# Editing a minibinder against a pearl oyster C1q domain

The target was a C1q domain-containing protein from the pearl oyster Pinctada imbricata, possibly a single domain of it. The site lay mostly on β-strands, where hydrophobic side chains mixed with serines and threonines.

Target sequence: MVAFTGVLTGTITLGDEQVLIYNKVLLNVGNGYNIKSGHFVAPVSGIYSVSVSLMGFQSNSVHLQLVKDGKELVRLWTAIGSHRLGAQTIAVQLRKNEAVWVRRRKETGGKIYGGEPFNTFSVVLVASGVYQ

Starting 89-residue minibinder: SKDEDKEIAILEVVKALAAAPDQVLGDNDEPVPLEKYPKSFKVRIYKGQIKTFKWALKNTKKKFKALRKEIKANLKALKAKLKAVKKEN

Predicted starting complex, target first:
């Protein structure tokens, strides 16, 4: 069983292309998440469900990228105007030692509202083994 | 509290599995609908999800009744999906 859940505590501002590190690790079965790098590294090859939620600070729009080994898989974005919630969940095949992480895309503001635990990153093994 | 942190963690696992899309990004990050995969692969996916939801139920204290109810509902739905896939030609 492999399962990671991390939460960002506190309001932060990310720099250009900065990795978002989820500093409160609630669950790290399989030890895939490295809090120093902010990377989840697949401890076994398999199909993983990857979920990210973001609450951008009301004064800016925020773009985040969910990446696999530096390649964008999906984006999250929140519009200016209020603290807005954006979320994405994908299923992705990861070979052992491939990594996923979340980073800020350069084009928007980087201020993330962390007054409550709205900013989460979860990676869960659905099935071990890969297909082709 | 530790109990509440654990409930939050399990809730996020449940949400990640319950929201798992009907497609998978493969080696080239190209989305492939789950229905296009072989029967044996679909069986592995549903069995894996069932295993993780069983773990979640075992690790959720009885006082968290709403979360336990959601886990049980997902288990029931997945067992039905697994039965249906096993009947495919």
């Amino acid at each position: 069983m492999v399962a990671f859940t991390g939460v960002l505590t506190g309001t932060i501002t990310l720099g250009d292309e900065q990795v978002l590190i989820y500093n409160k690790v609630l669950l790290n079965v399989g030890n895939g998440y490295n809090i120093k790098s902010g990377h989840f590294v697949a401890p076994v090859s398999g199909i993983y469900s990857v979920s990210v939620s973001l609450m951008g600070f009301q004064s800016n729009s925020v773009h985040l990228q969910l990446v696999k080994d530096g390649k964008e898989l999906v984006r999250l974005w929140t519009a200016i105007g209020s603290h807005r919630l954006g979320a994405q969940t994908i299923a992705v095949q990861l070979r052992k030692n491939e990594a996923v992480w979340v980073r800020r895309r350069k084009e928007t503001g980087g201020k993330i509202y962390g007054g409550e635990p709205f900013n989460t990153f979860s990676v869960v093994l659905v099935a071990s083994g890969v297909y082709q | 509290s530790k109990d509440e942190d654990k409930e939050i963690a399990i809730l996020e696992v449940v949400k990640a599995l319950a929201a798992a899309p009907d497609q998978v990004l493969g080696d080239n990050d190209e989305p492939v609908p789950l229905e296009k995969y072989p029967k044996s692969f679909k069986v592995r996916i549903y069995k894996g999800q069932i295993k993780t939801f069983k773990w979640a139920l075992k690790n959720t204290k009885k006082k968290f009744k709403a979360l336990r109810k959601e886990i049980k509902a997902n288990l029931k739905a997945l067992k039905a999906k697994l039965k249906a896939v096993k009947k495919e030609n």

Every structure and binding outcome described here was computed, not measured.

At the start, binder helix 1 ran from target Lys24 and Leu26, past Thr5 and Val124, to Thr89. The following loop tracked the target strand around Ala91, and helix 2 covered target Ile47, Val126 and Met1. Each variant was compared with the working design, meaning the best one up to that point.

## 1. Asp5Ser and Ile8Asn

In the Asp5Ser and Ile8Asn variant, the binder's predicted hold on the target was weaker. In helix 1, Asp5 had formed a salt bridge with target Lys24, and both original residues had rested against target Leu26. Their replacements only grazed those partners. Losing the charge, the hydrophobic cover or both may have caused the decline. The starting design stayed.

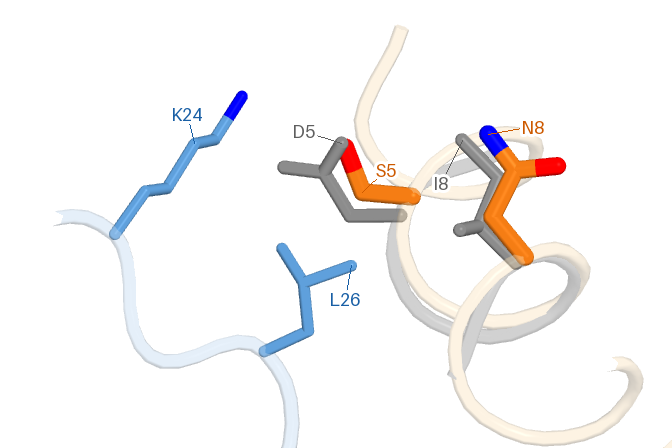
Binder edits Asp5Ser and Ile8Asn, with old side chains in gray, new ones in orange, and target Lys24 and Leu26 in blue. Only one of the repeated predictions is pictured each time, with dashes for its possible hydrogen bonds; a bond that most other predictions lack is treated as absent in the text.

## 2. Val24Arg and Phe41Met

Benchmarked against the working design, the Val24Arg and Phe41Met variant ranked far lower for predicted binding. In the binder loop, Arg24 still met target Ile47 and Ala91 but lost Val92. In helix 2, Met41 kept target Tyr131 but lost Ile47. Binder Leu25 also lost packing, and binder Ala9 lost its backbone hydrogen bond to target Thr5. A charge and reduced aromatic cover may have suited this nonpolar patch poorly. Neither edit was kept.

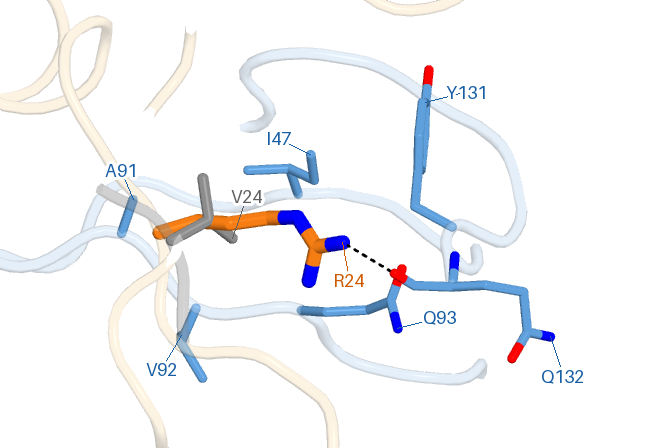
Binder edit Val24Arg with target Ile47, Ala91, Val92 and Tyr131.

## 3. Ala9Ile and Gln49Phe

The short version for Ala9Ile with Gln49Phe: worse predicted binding. In helix 1, Ile9 retained target Leu26 and Leu27 but lost both packing and the backbone hydrogen bond at Thr5. In helix 2, Phe49 met target Val126, as glutamine had. Binder Val13 and Ile45 lost hydrophobic contacts while Ile8 and Lys15 found new partners, suggesting that the added bulk shifted the helices. Both edits were dropped.

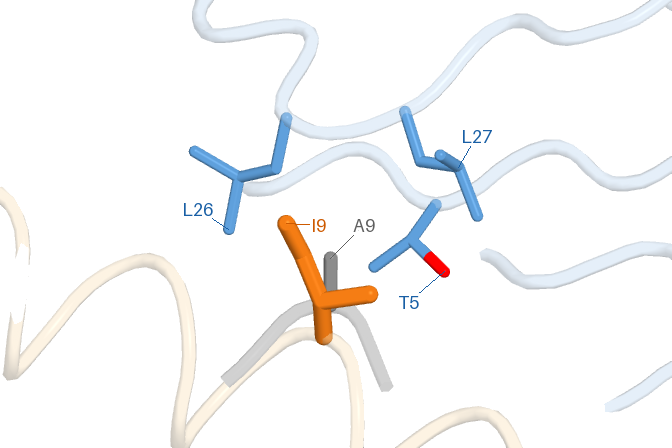
Binder edit Ala9Ile with target Thr5, Leu26 and Leu27.

## 4. Glu12Gln and Trp55Tyr

Annotation for the binder: Glu12Gln with Trp55Tyr made it bind worse, as modelled. In helix 1, Gln12 kept target Thr5 but lost Thr120. In helix 2, Tyr55 kept target Met1 but lost Leu27, perhaps because its ring was smaller than tryptophan's. Binder Ile45 also left target Ile47. The effects could not be separated, and the working design stood.

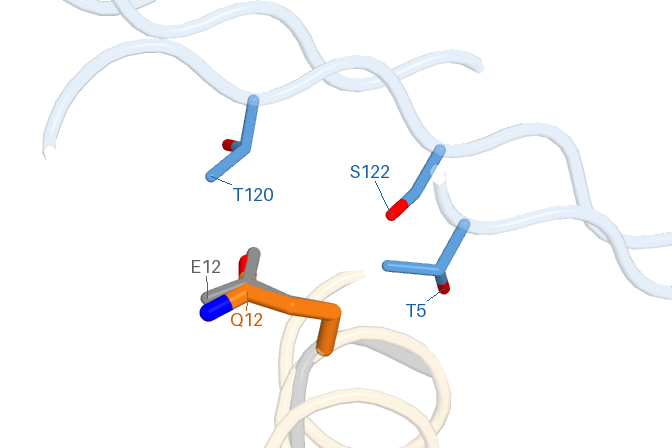
Binder edit Glu12Gln with target Thr5, Thr120 and Ser122.

## 5. Ala9Phe and Tyr37Arg

Applied to this binder, Ala9Phe with Tyr37Arg was predicted to be highly detrimental to binding. The variant could not be placed reliably on the target, so its contacts were unknown. Binder Ala9 had nestled against target Thr5, Leu26 and Leu27, where a phenyl ring probably lacked room. Binder Tyr37 had leaned on target Tyr131, so that loop edit may also have mattered. Both were discarded.

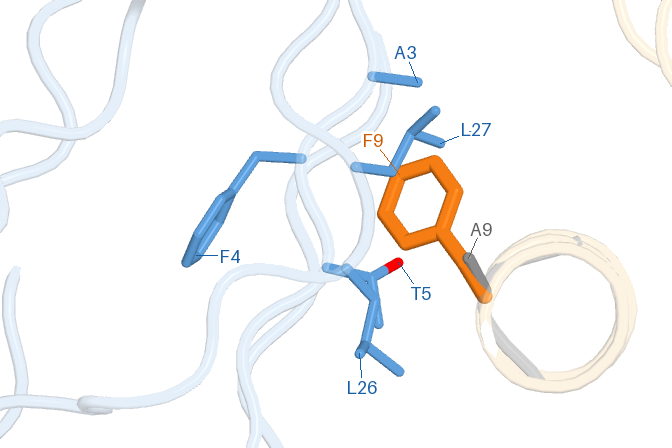
Binder edit Ala9Phe, laid onto the earlier design's pose, with target Ala3, Thr5, Leu26 and Leu27.

## 6. Leu17Ile and Tyr37Gly

The Leu17Ile and Tyr37Gly variant's predicted engagement with the target remained about steady. In helix 1, Ile17 kept target Val124 and added Val126, a conservative exchange on a hydrophobic surface. Binder Gly37 hardly reached target Tyr131, but binder Val32 now contacted that ring, possibly compensating. The working design was unchanged.

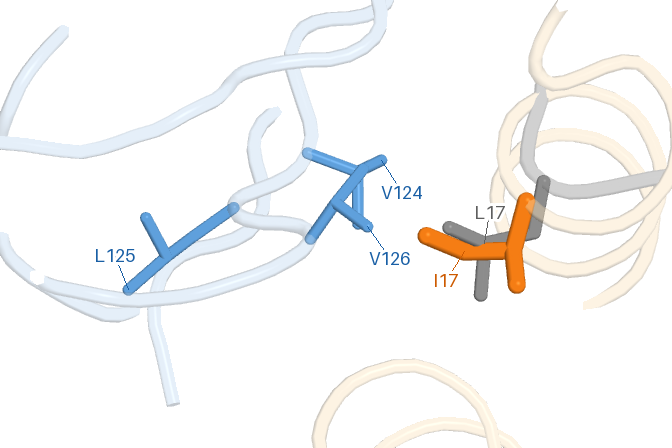
Binder edit Leu17Ile with target Val124, Leu125 and Val126.

## 7. Ala19Val and Tyr37Phe

In the Ala19Val and Tyr37Phe variant, the binder's modelled hold was essentially unchanged. In helix 1, Val19 sat against target Thr89, as alanine had. Binder Phe37 made no lasting contact, again suggesting that packing between this position and target Tyr131 was dispensable. Neither edit was carried forward.

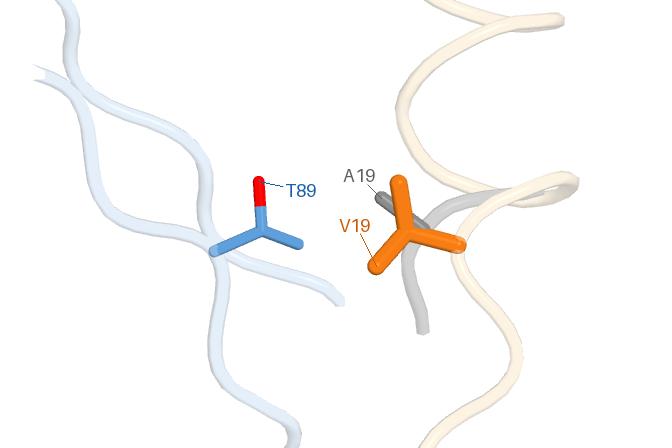
Binder edit Ala19Val with target Thr89.

## 8. Glu12Gln and Gln23Lys

Benchmarked against the working design, the Glu12Gln and Gln23Lys variant ranked higher for predicted binding. Binder Gln12 again kept target Thr5 and lost Thr120. In the loop, Gln23 had only brushed target Ala91, whereas Lys23 formed a backbone-to-backbone hydrogen bond with it. Binder Leu25 gained target Ile90 and binder Thr52 gained target Met1, although binder Pro21 and Val24 lost packing. Altered pairing with the target strand was a plausible explanation, but neither edit was tested alone. Both entered the working design.

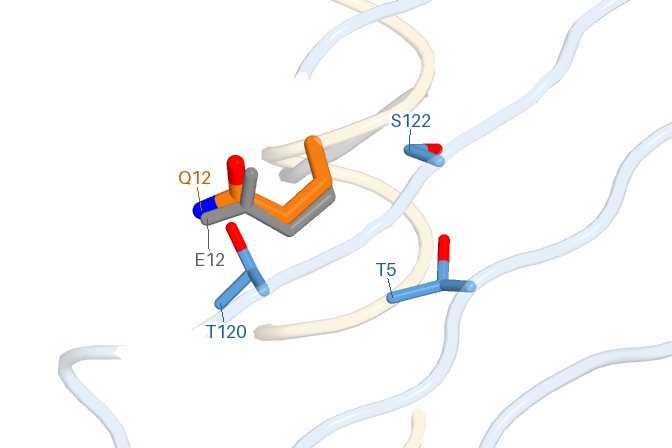
Binder edit Glu12Gln with target Thr5, Thr120 and Ser122.

## 9. Val13Gly and Ala20Leu

In short, Val13Gly with Ala20Leu gave worse computed binding. Binder Gly13 largely gave up valine's contact with target Val124, and glycine also tends to destabilize helices. Further along helix 1, Leu20 pressed against target Ser49, Ala91 and Val126. However, the backbone hydrogen bonds from binder Ala9 and Lys23 to target Thr5 and Ala91 disappeared, and these losses may have outweighed the new packing. The edits were dropped.

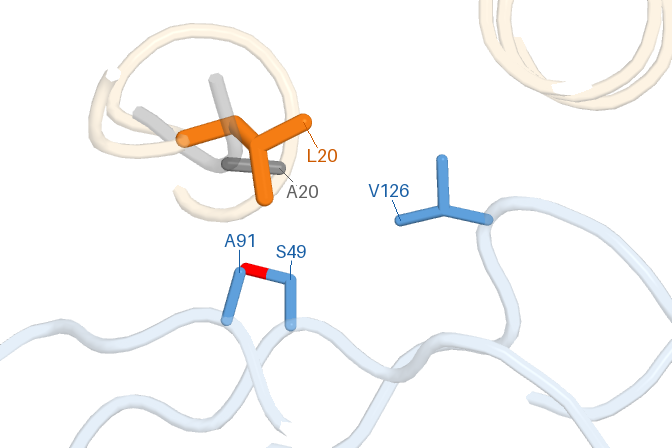
Binder edit Ala20Leu with target Ser49, Ala91 and Val126.

## 10. Leu17Phe and Val24Tyr

Annotation for the binder: Leu17Phe with Val24Tyr made its predicted binding far worse. Each ring added a partner, with binder Phe17 reaching target Val124 as well as Val126, and binder Tyr24 reaching target Ile47 as well as Ala91. Yet binder Ala9 and Lys23 again lost their backbone hydrogen bonds. The aromatic bulk may have pushed the main chain out of position. Neither edit was kept.

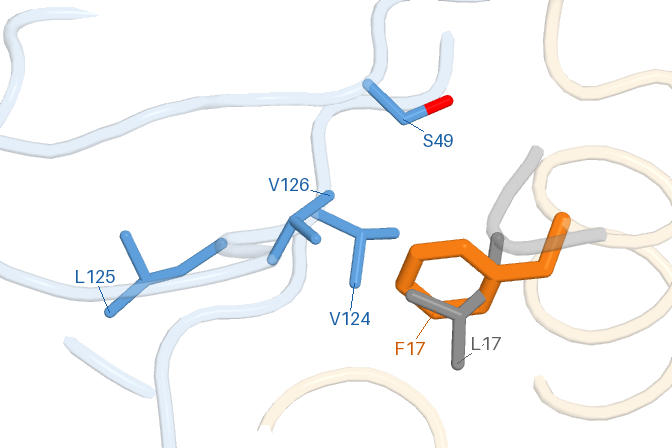
Binder edit Leu17Phe with target Ser49, Val124 and Val126.

## 11. Leu11Ala and Val13Ile

Applied to this binder, Leu11Ala with Val13Ile was predicted to benefit binding. Position 11 of helix 1 had no persistent target contact before or after. Binder Ile13 kept target Val124 and also reached Ala3, while binder Trp55 traded target Leu27 for Ala3. Isoleucine's extra carbon may have filled a small hydrophobic gap, though an indirect contribution from Leu11Ala remained possible. Both edits were carried forward.

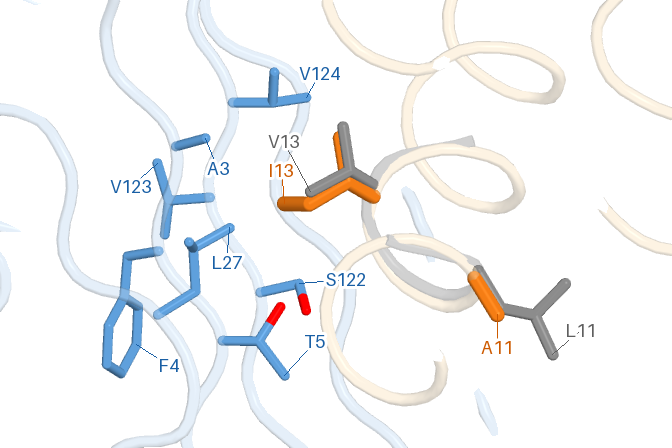
Binder edits Val13Ile and Leu11Ala with target Ala3, Thr5, Leu27 and Val124.

## 12. Ala16Val and Ala19Leu

The Ala16Val and Ala19Leu variant's modelled engagement with the target faded. In helix 1, Val16 kept the backbone hydrogen bond to target Ser49 and added packing against Ser49 and Ser51, while Leu19 almost lost target Thr89. Binder Ala9 no longer bonded to target Thr5. Larger side chains may have kept the helix from lying flat over these small polar residues. The working design stood.

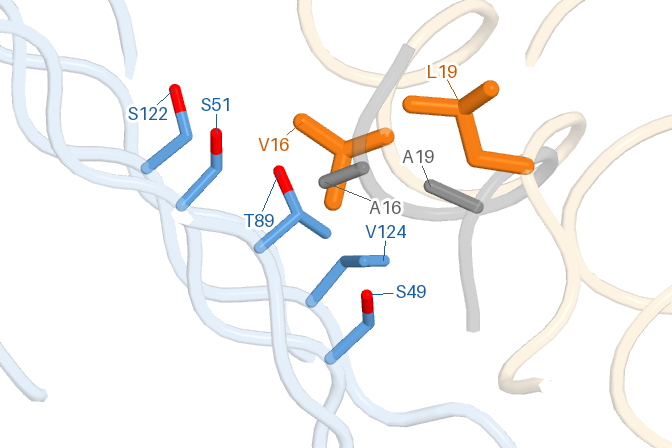
Binder edits Ala16Val and Ala19Leu with target Ser49, Ser51 and Thr89.

## 13. Ala16Tyr and Lys23His

In the Ala16Tyr and Lys23His variant, the binder's predicted hold was far weaker. Binder Tyr16 reached target Ser51 and Ser122 and hydrogen-bonded to Thr120, but lost the backbone bond to Ser49. Binder His23 gave up target Gln88, Ile90 and the backbone pairing with Ala91. Binder Ala9, Gln12 and Ile13 lost contacts too, suggesting that both helix and loop had been unseated. Both edits were discarded.

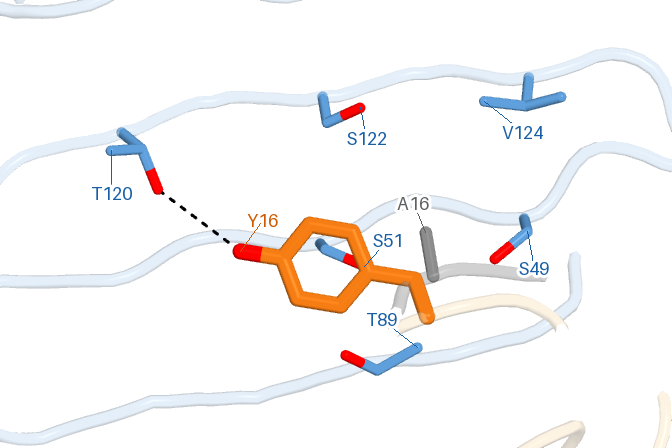
Binder edit Ala16Tyr with target Ser49, Ser51, Thr120 and Ser122.

## 14. Gly48Leu and Thr52Val

Set against the working design, the Gly48Leu and Thr52Val variant ranked lower for computed binding. In helix 2, Leu48 gained packing across target Leu125, Val126 and Ala127. Binder Val52 kept target Met1 but, lacking threonine's hydroxyl, lost the hydrogen bond to the backbone of target Leu125. That loss, or crowding by the new leucine, could explain the decline. Neither edit was retained.

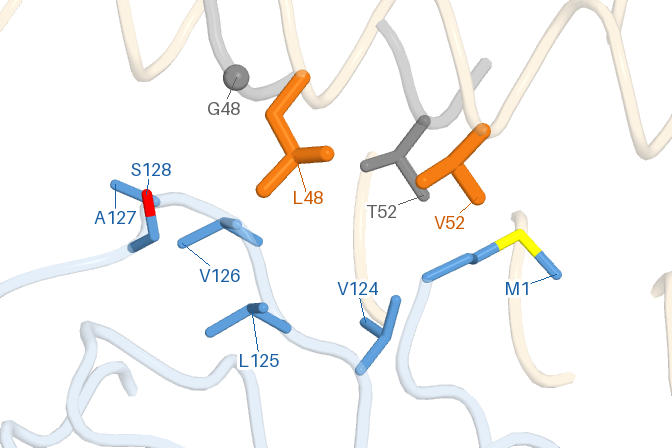
Binder edits Thr52Val and Gly48Leu with target Met1, Leu125, Val126 and Ala127.

## 15. Ala20Gly and Asp29Glu

The short version for Ala20Gly with Asp29Glu: little change in expected binding. Binder Gly20 gained a backbone-to-backbone hydrogen bond with target Ala91. In the loop, the longer Glu29 formed a salt bridge with target Lys71, where aspartate had lacked a stable partner. Binder Lys23 lost target Gln88 and Ile90, perhaps offsetting those gains. The working design was unchanged.

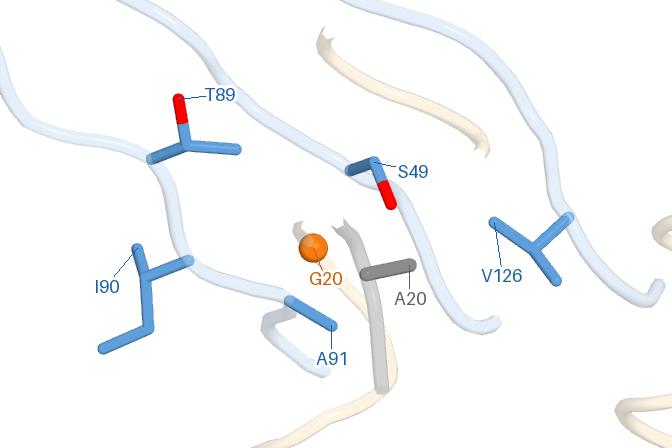
Binder edit Ala20Gly with target Ser49, Ile90, Ala91 and Val126.

## 16. Ala20Lys and Arg44Lys

Annotation for the binder: Ala20Lys with Arg44Lys made it bind worse in the prediction. Binder Lys20 found no consistent partner. In helix 2, Lys44 exchanged arginine's hydrogen bond and packing at target Tyr131 for similar contacts at Ser128. Binder Lys23 lost target Gln88, Ile90 and its backbone pairing with Ala91, possibly because a long charged residue at position 20 disturbed the nearby loop. The edits were dropped.

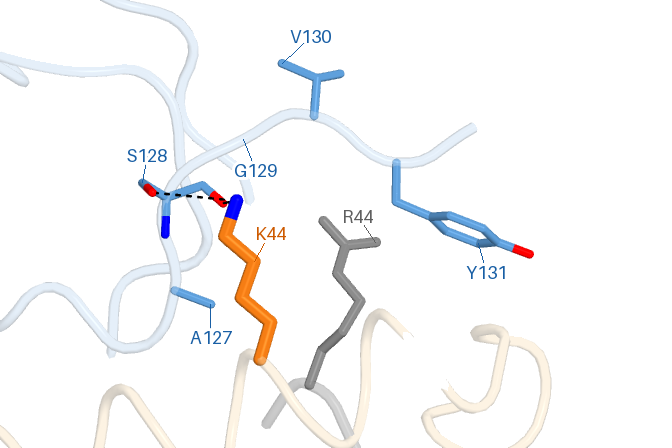
Binder edit Arg44Lys with target Ser128, Gly129 and Tyr131.

## 17. Lys6Leu and Arg44Ala

Applied to this binder, Lys6Leu with Arg44Ala was predicted to be beneficial for binding. In helix 1, Leu6 skimmed target Leu27, whereas lysine had made no lasting contact. Binder Ala44 stayed against target Tyr131 without arginine's hydrogen bond. Binder Asp29 and Trp55 regained target Leu73 and Leu27, respectively. Removing flexible, charged side chains near nonpolar surfaces may have helped, but the contacts gave no clear explanation. Both edits joined the working design.

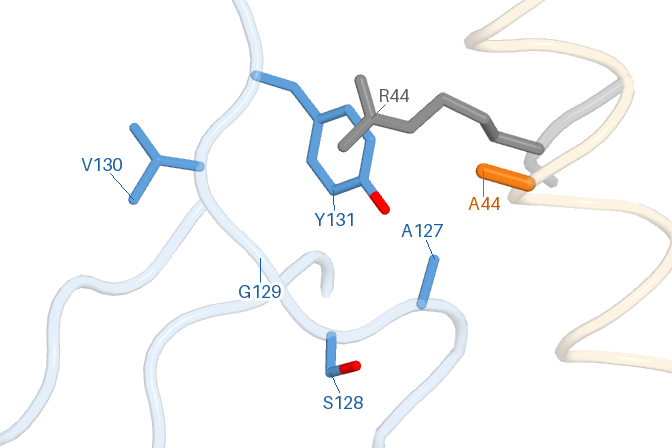
Binder edit Arg44Ala with target Ser128, Gly129 and Tyr131.

## 18. Ala9Leu and Lys23Gly

The Ala9Leu and Lys23Gly variant's predicted engagement faded sharply. No dependable bound arrangement emerged, so only the old contacts offered clues. Leucine may have overfilled the space beside target Thr5, Leu26 and Leu27, consistent with the other enlargements of binder Ala9. Glycine may also have loosened the loop where binder Lys23 had met target Thr89, Ile90 and Ala91. Neither edit was kept.

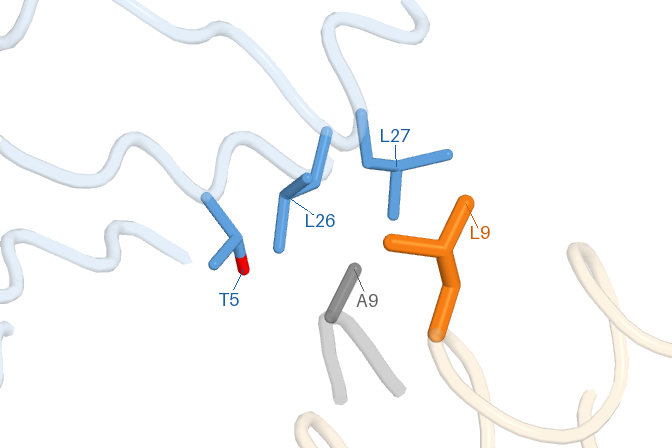
Binder edit Ala9Leu with target Thr5, Leu26 and Leu27.

## The final design

Variant 17 was the best overall, carrying Lys6Leu, Leu11Ala, Glu12Gln, Val13Ile, Gln23Lys and Arg44Ala. Its predicted binding was far better than the starting design's, and its interface was modelled with confidence.

Final sequence: SKDEDLEIAIAQIVKALAAAPDKVLGDNDEPVPLEKYPKSFKVAIYKGQIKTFKWALKNTKKKFKALRKEIKANLKALKAKLKAVKKEN

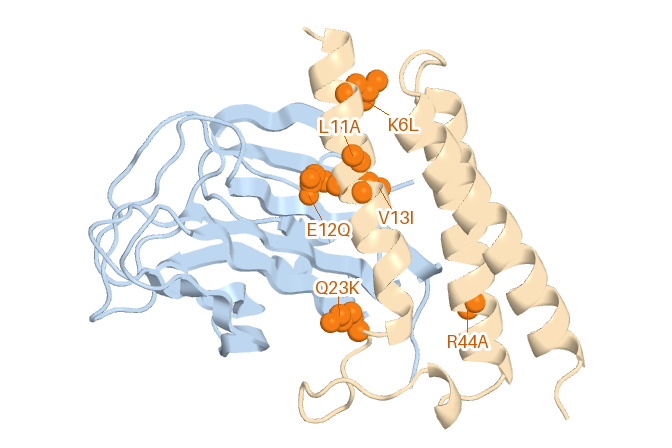
The whole final complex, with the target in pale blue, the binder in pale orange and side chains that differ from the start as orange spheres.

## What this target wanted from a binder

Because edits came in pairs, preferences at single positions remained inferences. Along helix 1, the predictions favored alanine at binder positions 9 and 16, where the backbone hydrogen-bonded to target Thr5 and Ser49. Medium aliphatic side chains suited the surface around target Val124, with isoleucine at binder position 13 and leucine or isoleucine at 17. An acidic residue at 5 and a hydrophobic one at 8 matched target Lys24 and Leu26.

In the loop, the predictions favored backbone pairing of binder Lys23 and Leu25 with target Ala91, with a compact valine between them. On helix 2, hydrophobic Phe41 and Ile45 covered target Ile47, while binder Thr52 and the large ring of Trp55 met target Met1. Alanine sufficed at binder position 44.

The predictions disfavored larger side chains at binder positions 9, 16 and 20, arginine or tyrosine at 24, and glycine at 13 or 23. Added packing often came with lost backbone hydrogen bonds, and every variant seen to lose the bond to target Thr5 had weaker predicted binding. The favored binder lay close to the strands and filled hydrophobic space without displacing its own backbone.